The target was a Streptomyces nucleotide-binding protein, or possibly one domain of it: MLKEIATRFRTREVRSGQVLFEAGQPVTEAYVIAHGRFTRYTAGKYGEEETIGVVTDGDQMGDEAIGQSDPLWLSSVRAETAGVVLVLPWDVVTEFTERVPSLAAHLVGLR

The starting binder was an antibody Fv: VH: DVKLVESGGGLVKPGGSLKLSCAASGFTFSDYYMSWVRQTPEKRLEWVAIIGFEGIDIYYSDSVKGRFTISRDNAKNTLYLQMSSLKSEDTAMYYCTRERNDKRPTYAFDYWGQGTSVTVSS VL: DIQMTQSPASLSASVGETVTITCRASGNVHKKLAWYQQKQGKSPQLLVYNAKNLADGVPSRFSGSGSGTQYSLKINSLQPEDFGSYYCQHGYFYSFTFGGGTKLEIK

The two are predicted to dock like this:
Amino acid sequence: MLKEIATRFRTREVRSGQVLFEAGQPVTEAYVIAHGRFTRYTAGKYGEEETIGVVTDGDQMGDEAIGQSDPLWLSSVRAETAGVVLVLPWDVVTEFTERVPSLAAHLVGLR
Amino acid sequence: DVKLVESGGGLVKPGGSLKLSCAASGFTFSDYYMSWVRQTPEKRLEWVAIIGFEGIDIYYSDSVKGRFTISRDNAKNTLYLQMSSLKSEDTAMYYCTRERNDKRPTYAFDYWGQGTSVTVSS
Amino acid sequence: DIQMTQSPASLSASVGETVTITCRASGNVHKKLAWYQQKQGKSPQLLVYNAKNLADGVPSRFSGSGSGTQYSLKINSLQPEDFGSYYCQHGYFYSFTFGGGTKLEIK
Repeated sequence: MLKEIATRFRTREVRSGQVLFEAGQPVTEAYVIAHGRFTRYTAGKYGEEETIGVVTDGDQMGDEAIGQSDPLWLSSVRAETAGVVLVLPWDVVTEFTERVPSLAAHLVGLR
Repeated sequence: DVKLVESGGGLVKPGGSLKLSCAASGFTFSDYYMSWVRQTPEKRLEWVAIIGFEGIDIYYSDSVKGRFTISRDNAKNTLYLQMSSLKSEDTAMYYCTRERNDKRPTYAFDYWGQGTSVTVSS
Repeated sequence: DIQMTQSPASLSASVGETVTITCRASGNVHKKLAWYQQKQGKSPQLLVYNAKNLADGVPSRFSGSGSGTQYSLKINSLQPEDFGSYYCQHGYFYSFTFGGGTKLEIK
């Protein structure tokens, strides 16, 4: 099971300043950071940023949307360094959580 | 001005090899994913391969996987496509393309070269 | 792989008319859909990306719309330079597929 999930990840290179996702956009993929430093933030009305935190190697994003109908990102994430992320399409996340309910419960519990 | 100039096309027999090149200018080459897209004689557009900023992220269409190799040389601002085990269905105009980068992947190609023609004739 | 069904394959219209070209995907492409124009003897040119964002320099008479599996390109008030071929393309997760194309001809 873990090996099958691992084969479904795709890599994506990122550059400093590159945005992974923005608040309010649909969750269409989940991420695991393989390498890099990223800022999690919210955008203000006039373009101001409010930093929420830093995410880095091994952190995952999108697991919080598991089980939600038409989930949206609650915050934005931008690369502060060059790096690599592992990307899992949301259709694949749904497929695996439906096949393995214990995996879905585990991922939700890890939040 | 952004320019993409392909070269290296030609006539080749089935099973043969060719190496295509694409010279890029007018933009910071290493800031962009680069791709090859081909157009068949029937005017169908077919994606071939894509390569990330530093050549870590590489994907191929199933029709060329194992036969074609995409590469880039950021010091020379050049994209390559090494084609091997060529088949008649590889006959096409080959375009060098750049993925539009709005700080996020767009999966769309905003600049295309004029193409180089590859004919695989049995 | 996601299949792209583009319709119509051929379309005749007069200058000043409004036309719509459609593209249907066999699965959800999450608005990662682009439209291209190709004039005779030229390379394709990007018109629309992310389903509805106009590329640089594209006239506002072009508009894209859609979500999920259904997408459209609308051309208001056709101009002589708009005749040519049009292609849709999805690219979500580097699984790129083009539609079969629509040839737009002057009536």

Residues marked HC or LC belong to the antibody's heavy or light chain, and unmarked ones to the target. Numbering is sequential along each chain.

The site centred on the target strand from R10 to V14 and the loop that follows, from R15 onward. The HC loops covered this stretch, while the LC lay over T28, E29, V87 and P89. Every structure and binding effect described here was computed, not measured. Each step edited the best design so far, called the parent.

## Step 1: HC N101E and LC H30Y

HC N101, in CDR-H3, had no steady contact, and LC H30, in CDR-L1, packed against T28. The pair of edits was predicted to benefit binding. HC E101 hydrogen-bonded to Q18 and LC Y30 to D91, while HC K103 and HC R104 gained salt bridges to E22 and E29. The new polar contacts probably helped, though the credit could not be divided. Both edits were kept.

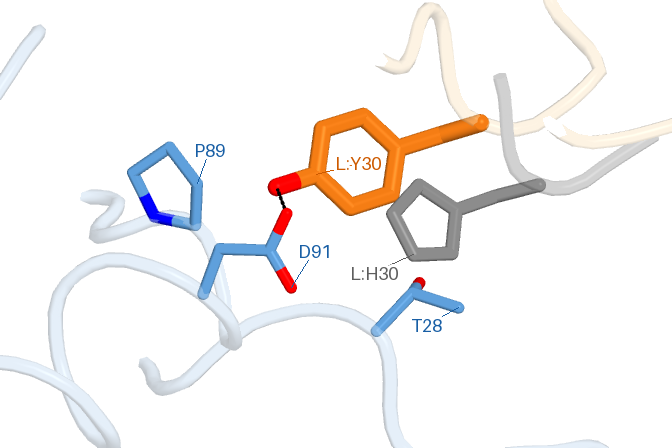
LC H30Y near T28, P89 and D91, with the old side chain gray, the new one orange and target residues blue. Here and below, any dashes link polar atoms that lie close in one sampled model; the text counts only contacts that most of the models share.

## Step 2: HC E54S

HC E54, in CDR-H2, touched the target only through a backbone hydrogen bond to E13. All told, the variant was predicted to bind more strongly. Serine retained that bond and added one from its hydroxyl, although a few contacts elsewhere lapsed. Replacing an acid beside E13 with a small donor likely turned repulsion into attraction. The edit was carried forward.

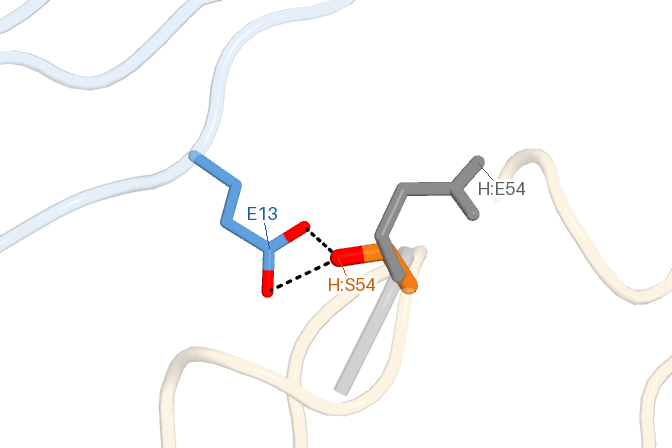
HC E54S beside E13.

## Step 3: HC S54D and LC Y30V

HC S54 hydrogen-bonded to E13, and LC Y30 rested on T28 and D91, hydrogen-bonding to the latter. One would expect this variant to bind far more weakly than the parent. It could not be placed reliably on the target. Returning an acid to E13's side and losing the tyrosine's reach were both plausible causes.

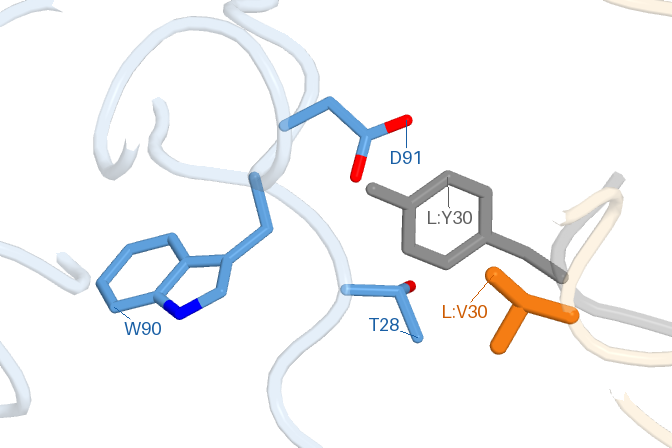
LC Y30V laid onto the parent's pose, near T28, W90 and D91.

## Step 4: LC Y30K and LC Y92E

LC Y30 still touched T28 and D91. LC Y92, in CDR-L3, packed against E29 and P89 and hydrogen-bonded to E29 and the T28 backbone. In the calculation, the pair looked like a downgrade. LC K30 formed a salt bridge with D91, but LC E92 held no steady contact. The bridge apparently could not make up for two lost rings and an acid placed near E29.

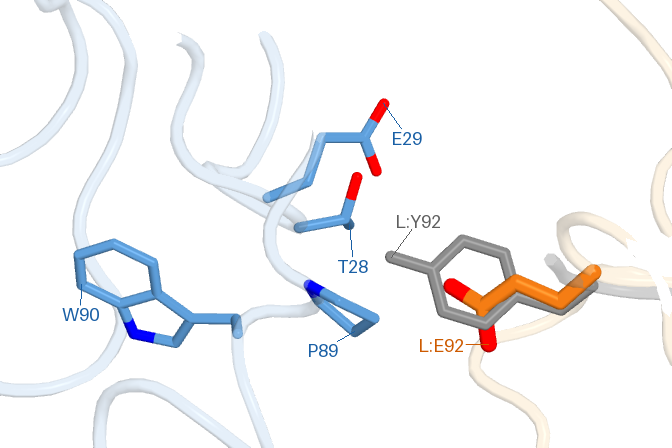
LC Y92E near T28, E29, P89 and W90.

## Step 5: HC Y107W and LC F93I

HC Y107, in CDR-H3, only grazed R12 and E29, while LC F93 lay against F9, R10, V87 and P89. The model suggested that these edits enhanced recognition. HC W107 packed on R12, and LC I93 retained R10, V87 and P89. A broad indole suits an arginine, and isoleucine suits a largely nonpolar patch, so either may have helped. Both were kept.

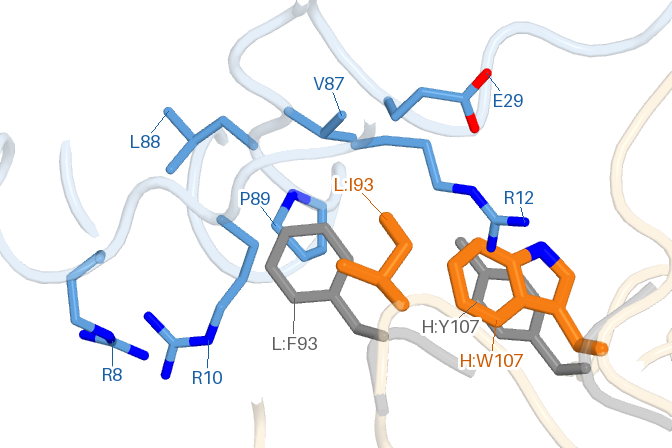
LC F93I and HC Y107W with R10, R12, E29, V87 and P89.

## Step 6: HC I56K

HC I56, in CDR-H2, only brushed E13. The variant was predicted to outperform the parent. The lysine found no steady partner, so direct contacts did not explain the gain. A close approach between the acids HC D57 and E13 disappeared, which may have helped, but the HC K103 salt bridge to E22 also went. The edit joined the parent.

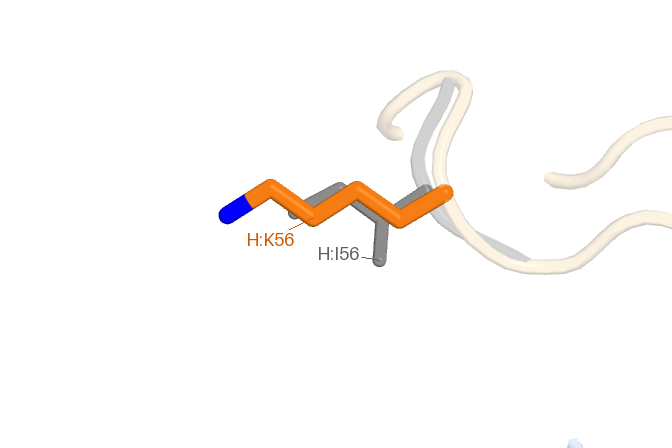
HC I56K, with no target residue close enough to be drawn.

## Step 7: HC Y33H

HC Y33, in CDR-H1, packed against R12 and E13 and hydrogen-bonded to the E13 backbone. The edit was predicted to harm binding. Histidine retained only the R12 packing, and new contacts from HC K56 and HC D57 did not compensate. The shorter side chain probably could not reach the strand's backbone as the tyrosine hydroxyl had.

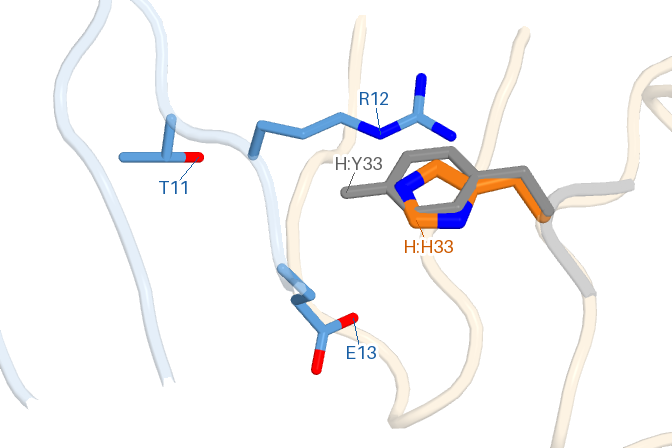
HC Y33H beside T11, R12 and E13.

## Step 8: HC D57E

HC D57, in CDR-H2, hydrogen-bonded to T11 and packed against T11 and E13. Overall, the variant was computed to bind much more weakly. Glutamate retained the hydrogen bond and the E13 contact but stopped packing on T11. The longer acid may have sat badly beside E13, though such small contact changes hardly explained so large a drop.

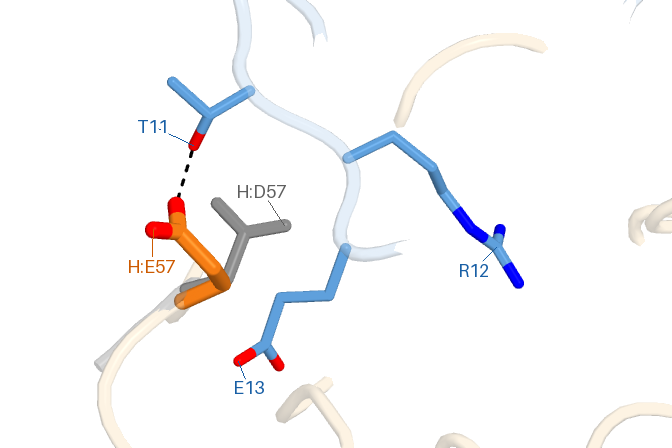
HC D57E beside T11, R12 and E13.

## Step 9: HC D57Y

The same aspartate, lying against T11 and E13, now became tyrosine. One would expect this variant to bind about as tightly as the parent. The ring packed on T11, E13 and V84, while this position and HC Y59 each lost a hydrogen bond to T11. Extra packing seemed to offset the lost bonds, so neither charge nor small size appeared essential here. The parent kept HC D57.

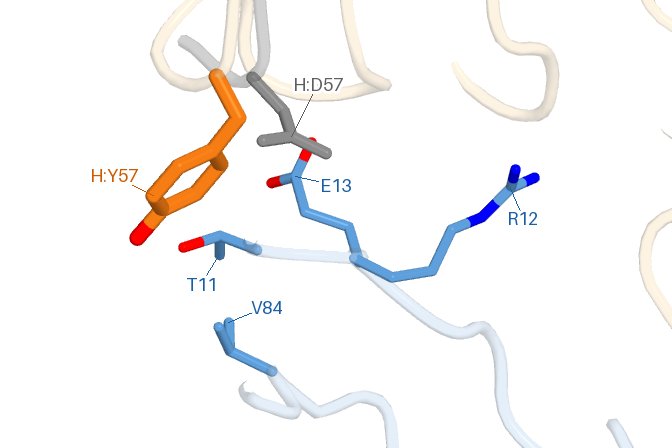
HC D57Y among T11, R12, E13 and V84.

## Step 10: HC Y33Q and HC E101Y

HC Y33 lay against R12 and E13, bonding to the E13 backbone. HC E101 by now formed salt bridges with R12 and R15, besides its hydrogen bond to Q18. Computationally, the pair looked like a severe downgrade. No trustworthy pose emerged, perhaps because two neighbouring supports around R12 had been removed together.

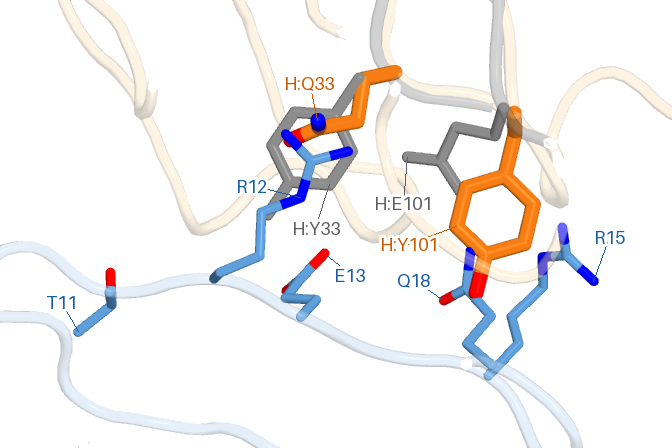
HC E101Y and HC Y33Q laid onto the parent's pose, near R12, E13, R15 and Q18.

## Step 11: HC Y33Q and HC E101W

The same two residues, which between them held R12, E13, R15 and Q18, were replaced again, with tryptophan at HC 101. The model suggested that this greatly hindered recognition. The antibody shifted, HC Q33 made no steady contact, HC W101 merely packed on Q18, and HC F53 let go of E13 and V14. New salt bridges from HC D31 to R15 and HC K56 to E13 were apparently poor substitutes.

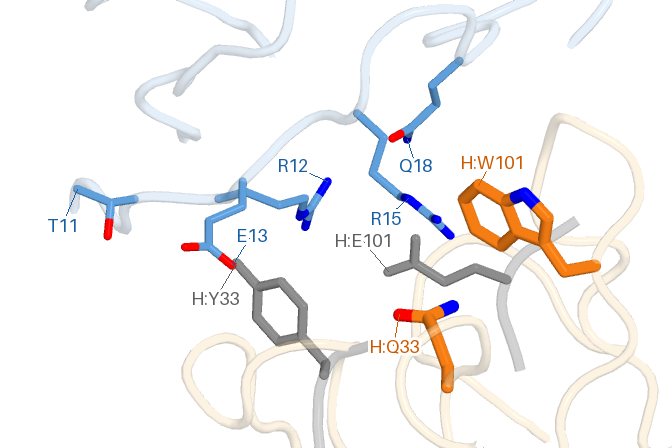
HC E101W and HC Y33Q near R12, E13, R15 and Q18.

## Step 12: HC E101Y

Here only HC E101 changed, the partner of R12, R15 and Q18. The variant was predicted to fall far short of the parent. Tyrosine packed on R15 and Q18 but could form neither salt bridge, and HC Y33 lost its packing on R12 and E13. This edit alone thus sufficed for a large loss, suggesting that the two arginines needed a negative charge that a ring could not replace.

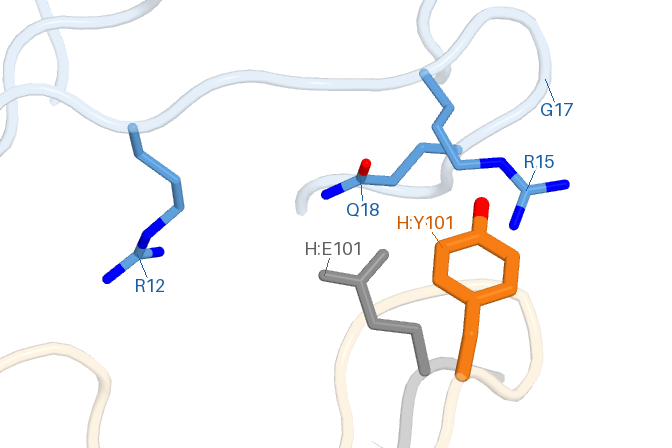
HC E101Y near R12, R15 and Q18.

## Step 13: LC K32R and LC Y92F

LC K32, in CDR-L1, made only glancing contact with T28. LC Y92 hydrogen-bonded to T28 and E29 and packed against E29. For binding, the pair was predicted to be beneficial. LC R32 hydrogen-bonded to T28 and formed a salt bridge with E29, LC F92 packed on both, and HC K103 regained its bridge to E22. Arginine seemed to take over the hydroxyl's polar role while the ring supplied packing, though neither edit was tested alone. Both were kept.

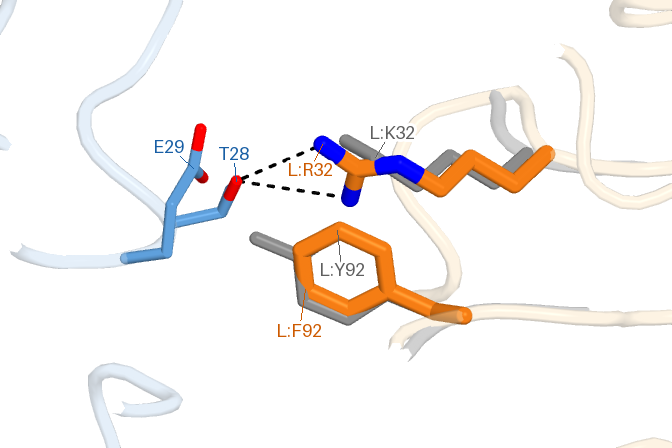
LC Y92F and LC K32R beside T28 and E29.

## Step 14: HC Y59R and LC Y30E

HC Y59, in CDR-H2, packed against R10 and hydrogen-bonded to T11's side chain and backbone. LC Y30 now rested on P26 and T28. On balance, the variant was predicted to bind far more weakly. HC R59 still bonded to T11 but brought positive charge close to R10. LC E30 touched only T28, and LC F92 traded T28 and E29 for P89. Repulsion and lost aromatic packing may both have contributed.

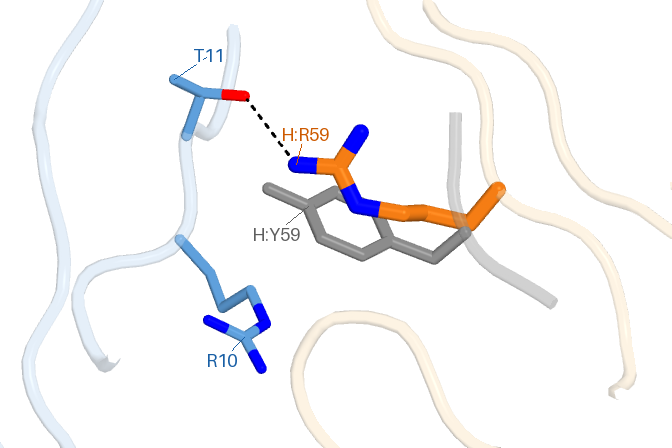
HC Y59R beside R10 and T11.

## Step 15: HC F53L and HC S54I

HC F53 spanned E13, V14 and R15, and HC S54 offered its hydroxyl to E13. One would expect the variant to bind much less tightly than the parent. Both backbone bonds to E13 survived, but leucine missed V14, isoleucine lacked the hydroxyl, and HC D57 again approached E13. CDR-L3 lost some packing too. This turn probably depended on its side chains as well as its backbone.

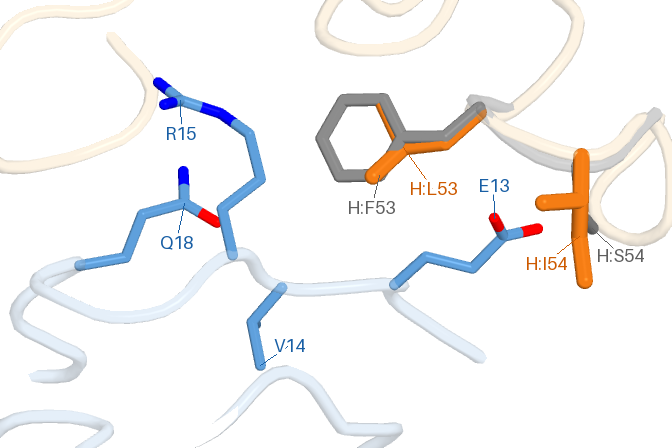
HC F53L and HC S54I near E13, V14 and R15.

## Step 16: LC F92L

LC F92 packed against T28 and E29. As modelled, the edit looked like a step down. Leucine only skimmed those residues, and new packing of LC I93 on E29 did not compensate. Hydrophobicity alone seemed insufficient; the ring's flat face and reach probably mattered.

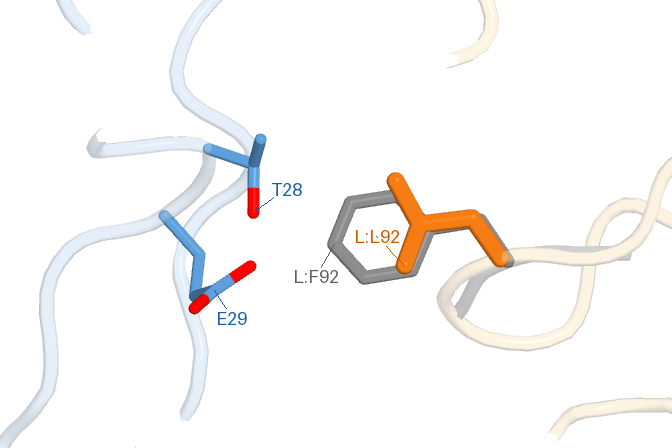
LC F92L beside T28 and E29.

## Step 17: HC Y59G and HC K103H

HC Y59 held R10 and T11. HC K103, in CDR-H3, packed on V19, paired with it backbone to backbone, and formed a salt bridge with E22. The model suggested that the edits badly impaired recognition. Glycine made no steady contact, while histidine retained V19 and exchanged the salt bridge for a hydrogen bond and packing. LC Y30 and LC F92 also lost contacts. The missing tyrosine was a likely contributor, but its effect was not isolated.

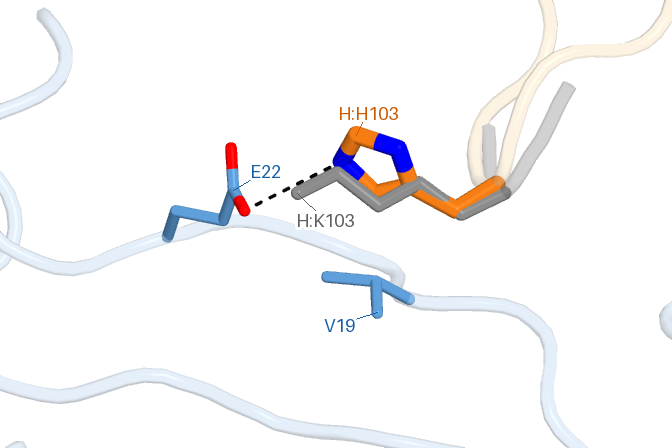
HC K103H beside V19 and E22.

## Step 18: HC Y59Q and HC R104V

HC Y59 again started against R10 and T11, while HC R104, in CDR-H3, packed on V19. The variant was predicted to underperform the parent by a wide margin. Valine still packed on V19, but glutamine lost the T11 bonds and only grazed R10, and LC Y94 stopped packing on T11. That pointed toward HC Y59, although every replacement there had come with a second edit.

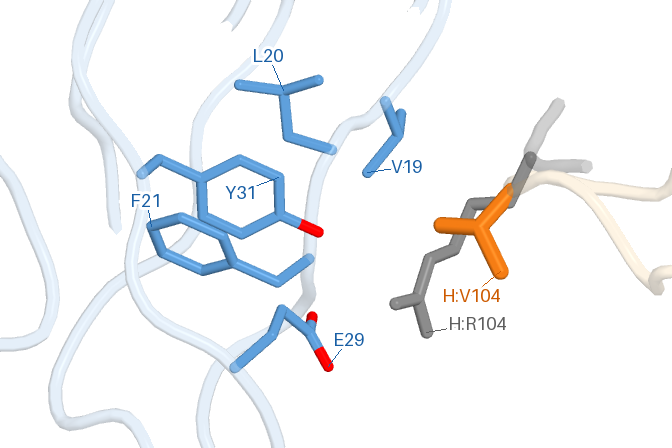
HC R104V near V19, L20, F21 and E29.

## The final design

The best design was the one from step 13: VH: DVKLVESGGGLVKPGGSLKLSCAASGFTFSDYYMSWVRQTPEKRLEWVAIIGFSGKDIYYSDSVKGRFTISRDNAKNTLYLQMSSLKSEDTAMYYCTREREDKRPTWAFDYWGQGTSVTVSS VL: DIQMTQSPASLSASVGETVTITCRASGNVYKRLAWYQQKQGKSPQLLVYNAKNLADGVPSRFSGSGSGTQYSLKINSLQPEDFGSYYCQHGFIYSFTFGGGTKLEIK

It carried HC E54S, I56K, N101E and Y107W, together with LC H30Y, K32R, Y92F and F93I. Its interface was modelled with confidence, and it was predicted to bind far better than the starting antibody.

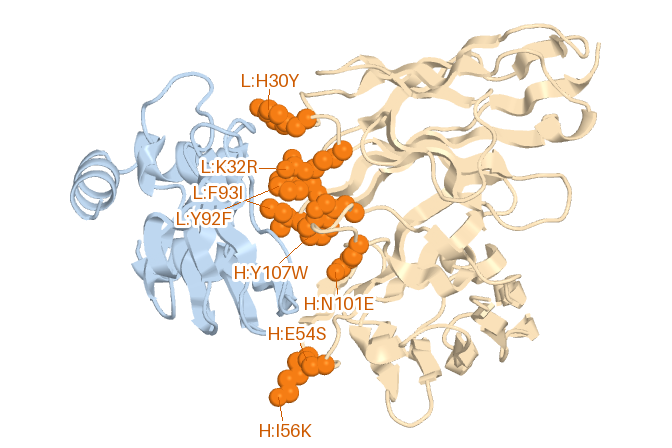
The final complex, with the target pale blue, the binder pale orange and side chains that differ from the start as orange spheres.

## What this target wants

The predictions favored acidic partners for R12 and R15, above all HC E101, with HC E99 also pairing with R12 and HC W107 packing against it. Along the same strand, they favored tyrosine at HC 33 to reach the E13 backbone and a small hydroxyl at HC 54 for E13 itself. With less certainty, they supported keeping aromatic HC F53 and HC Y59, and HC K103 against V19 and E22. Lysine was preferred to isoleucine at HC 56 for unclear reasons, and HC 57 accepted aspartate or tyrosine but not glutamate.

On the LC side, the favored combination set LC R32 and an aromatic LC 92 against T28 and E29, with LC Y30 alongside and nonpolar LC I93 over V87 and P89.

The predictions argued against trading the HC 101 acid for a ring or shrinking the rings at HC 33 and LC 92. Judging from paired edits, they also discouraged acids at HC 54 and LC 92, near the target's glutamates, and a positive charge at HC 59 beside R10.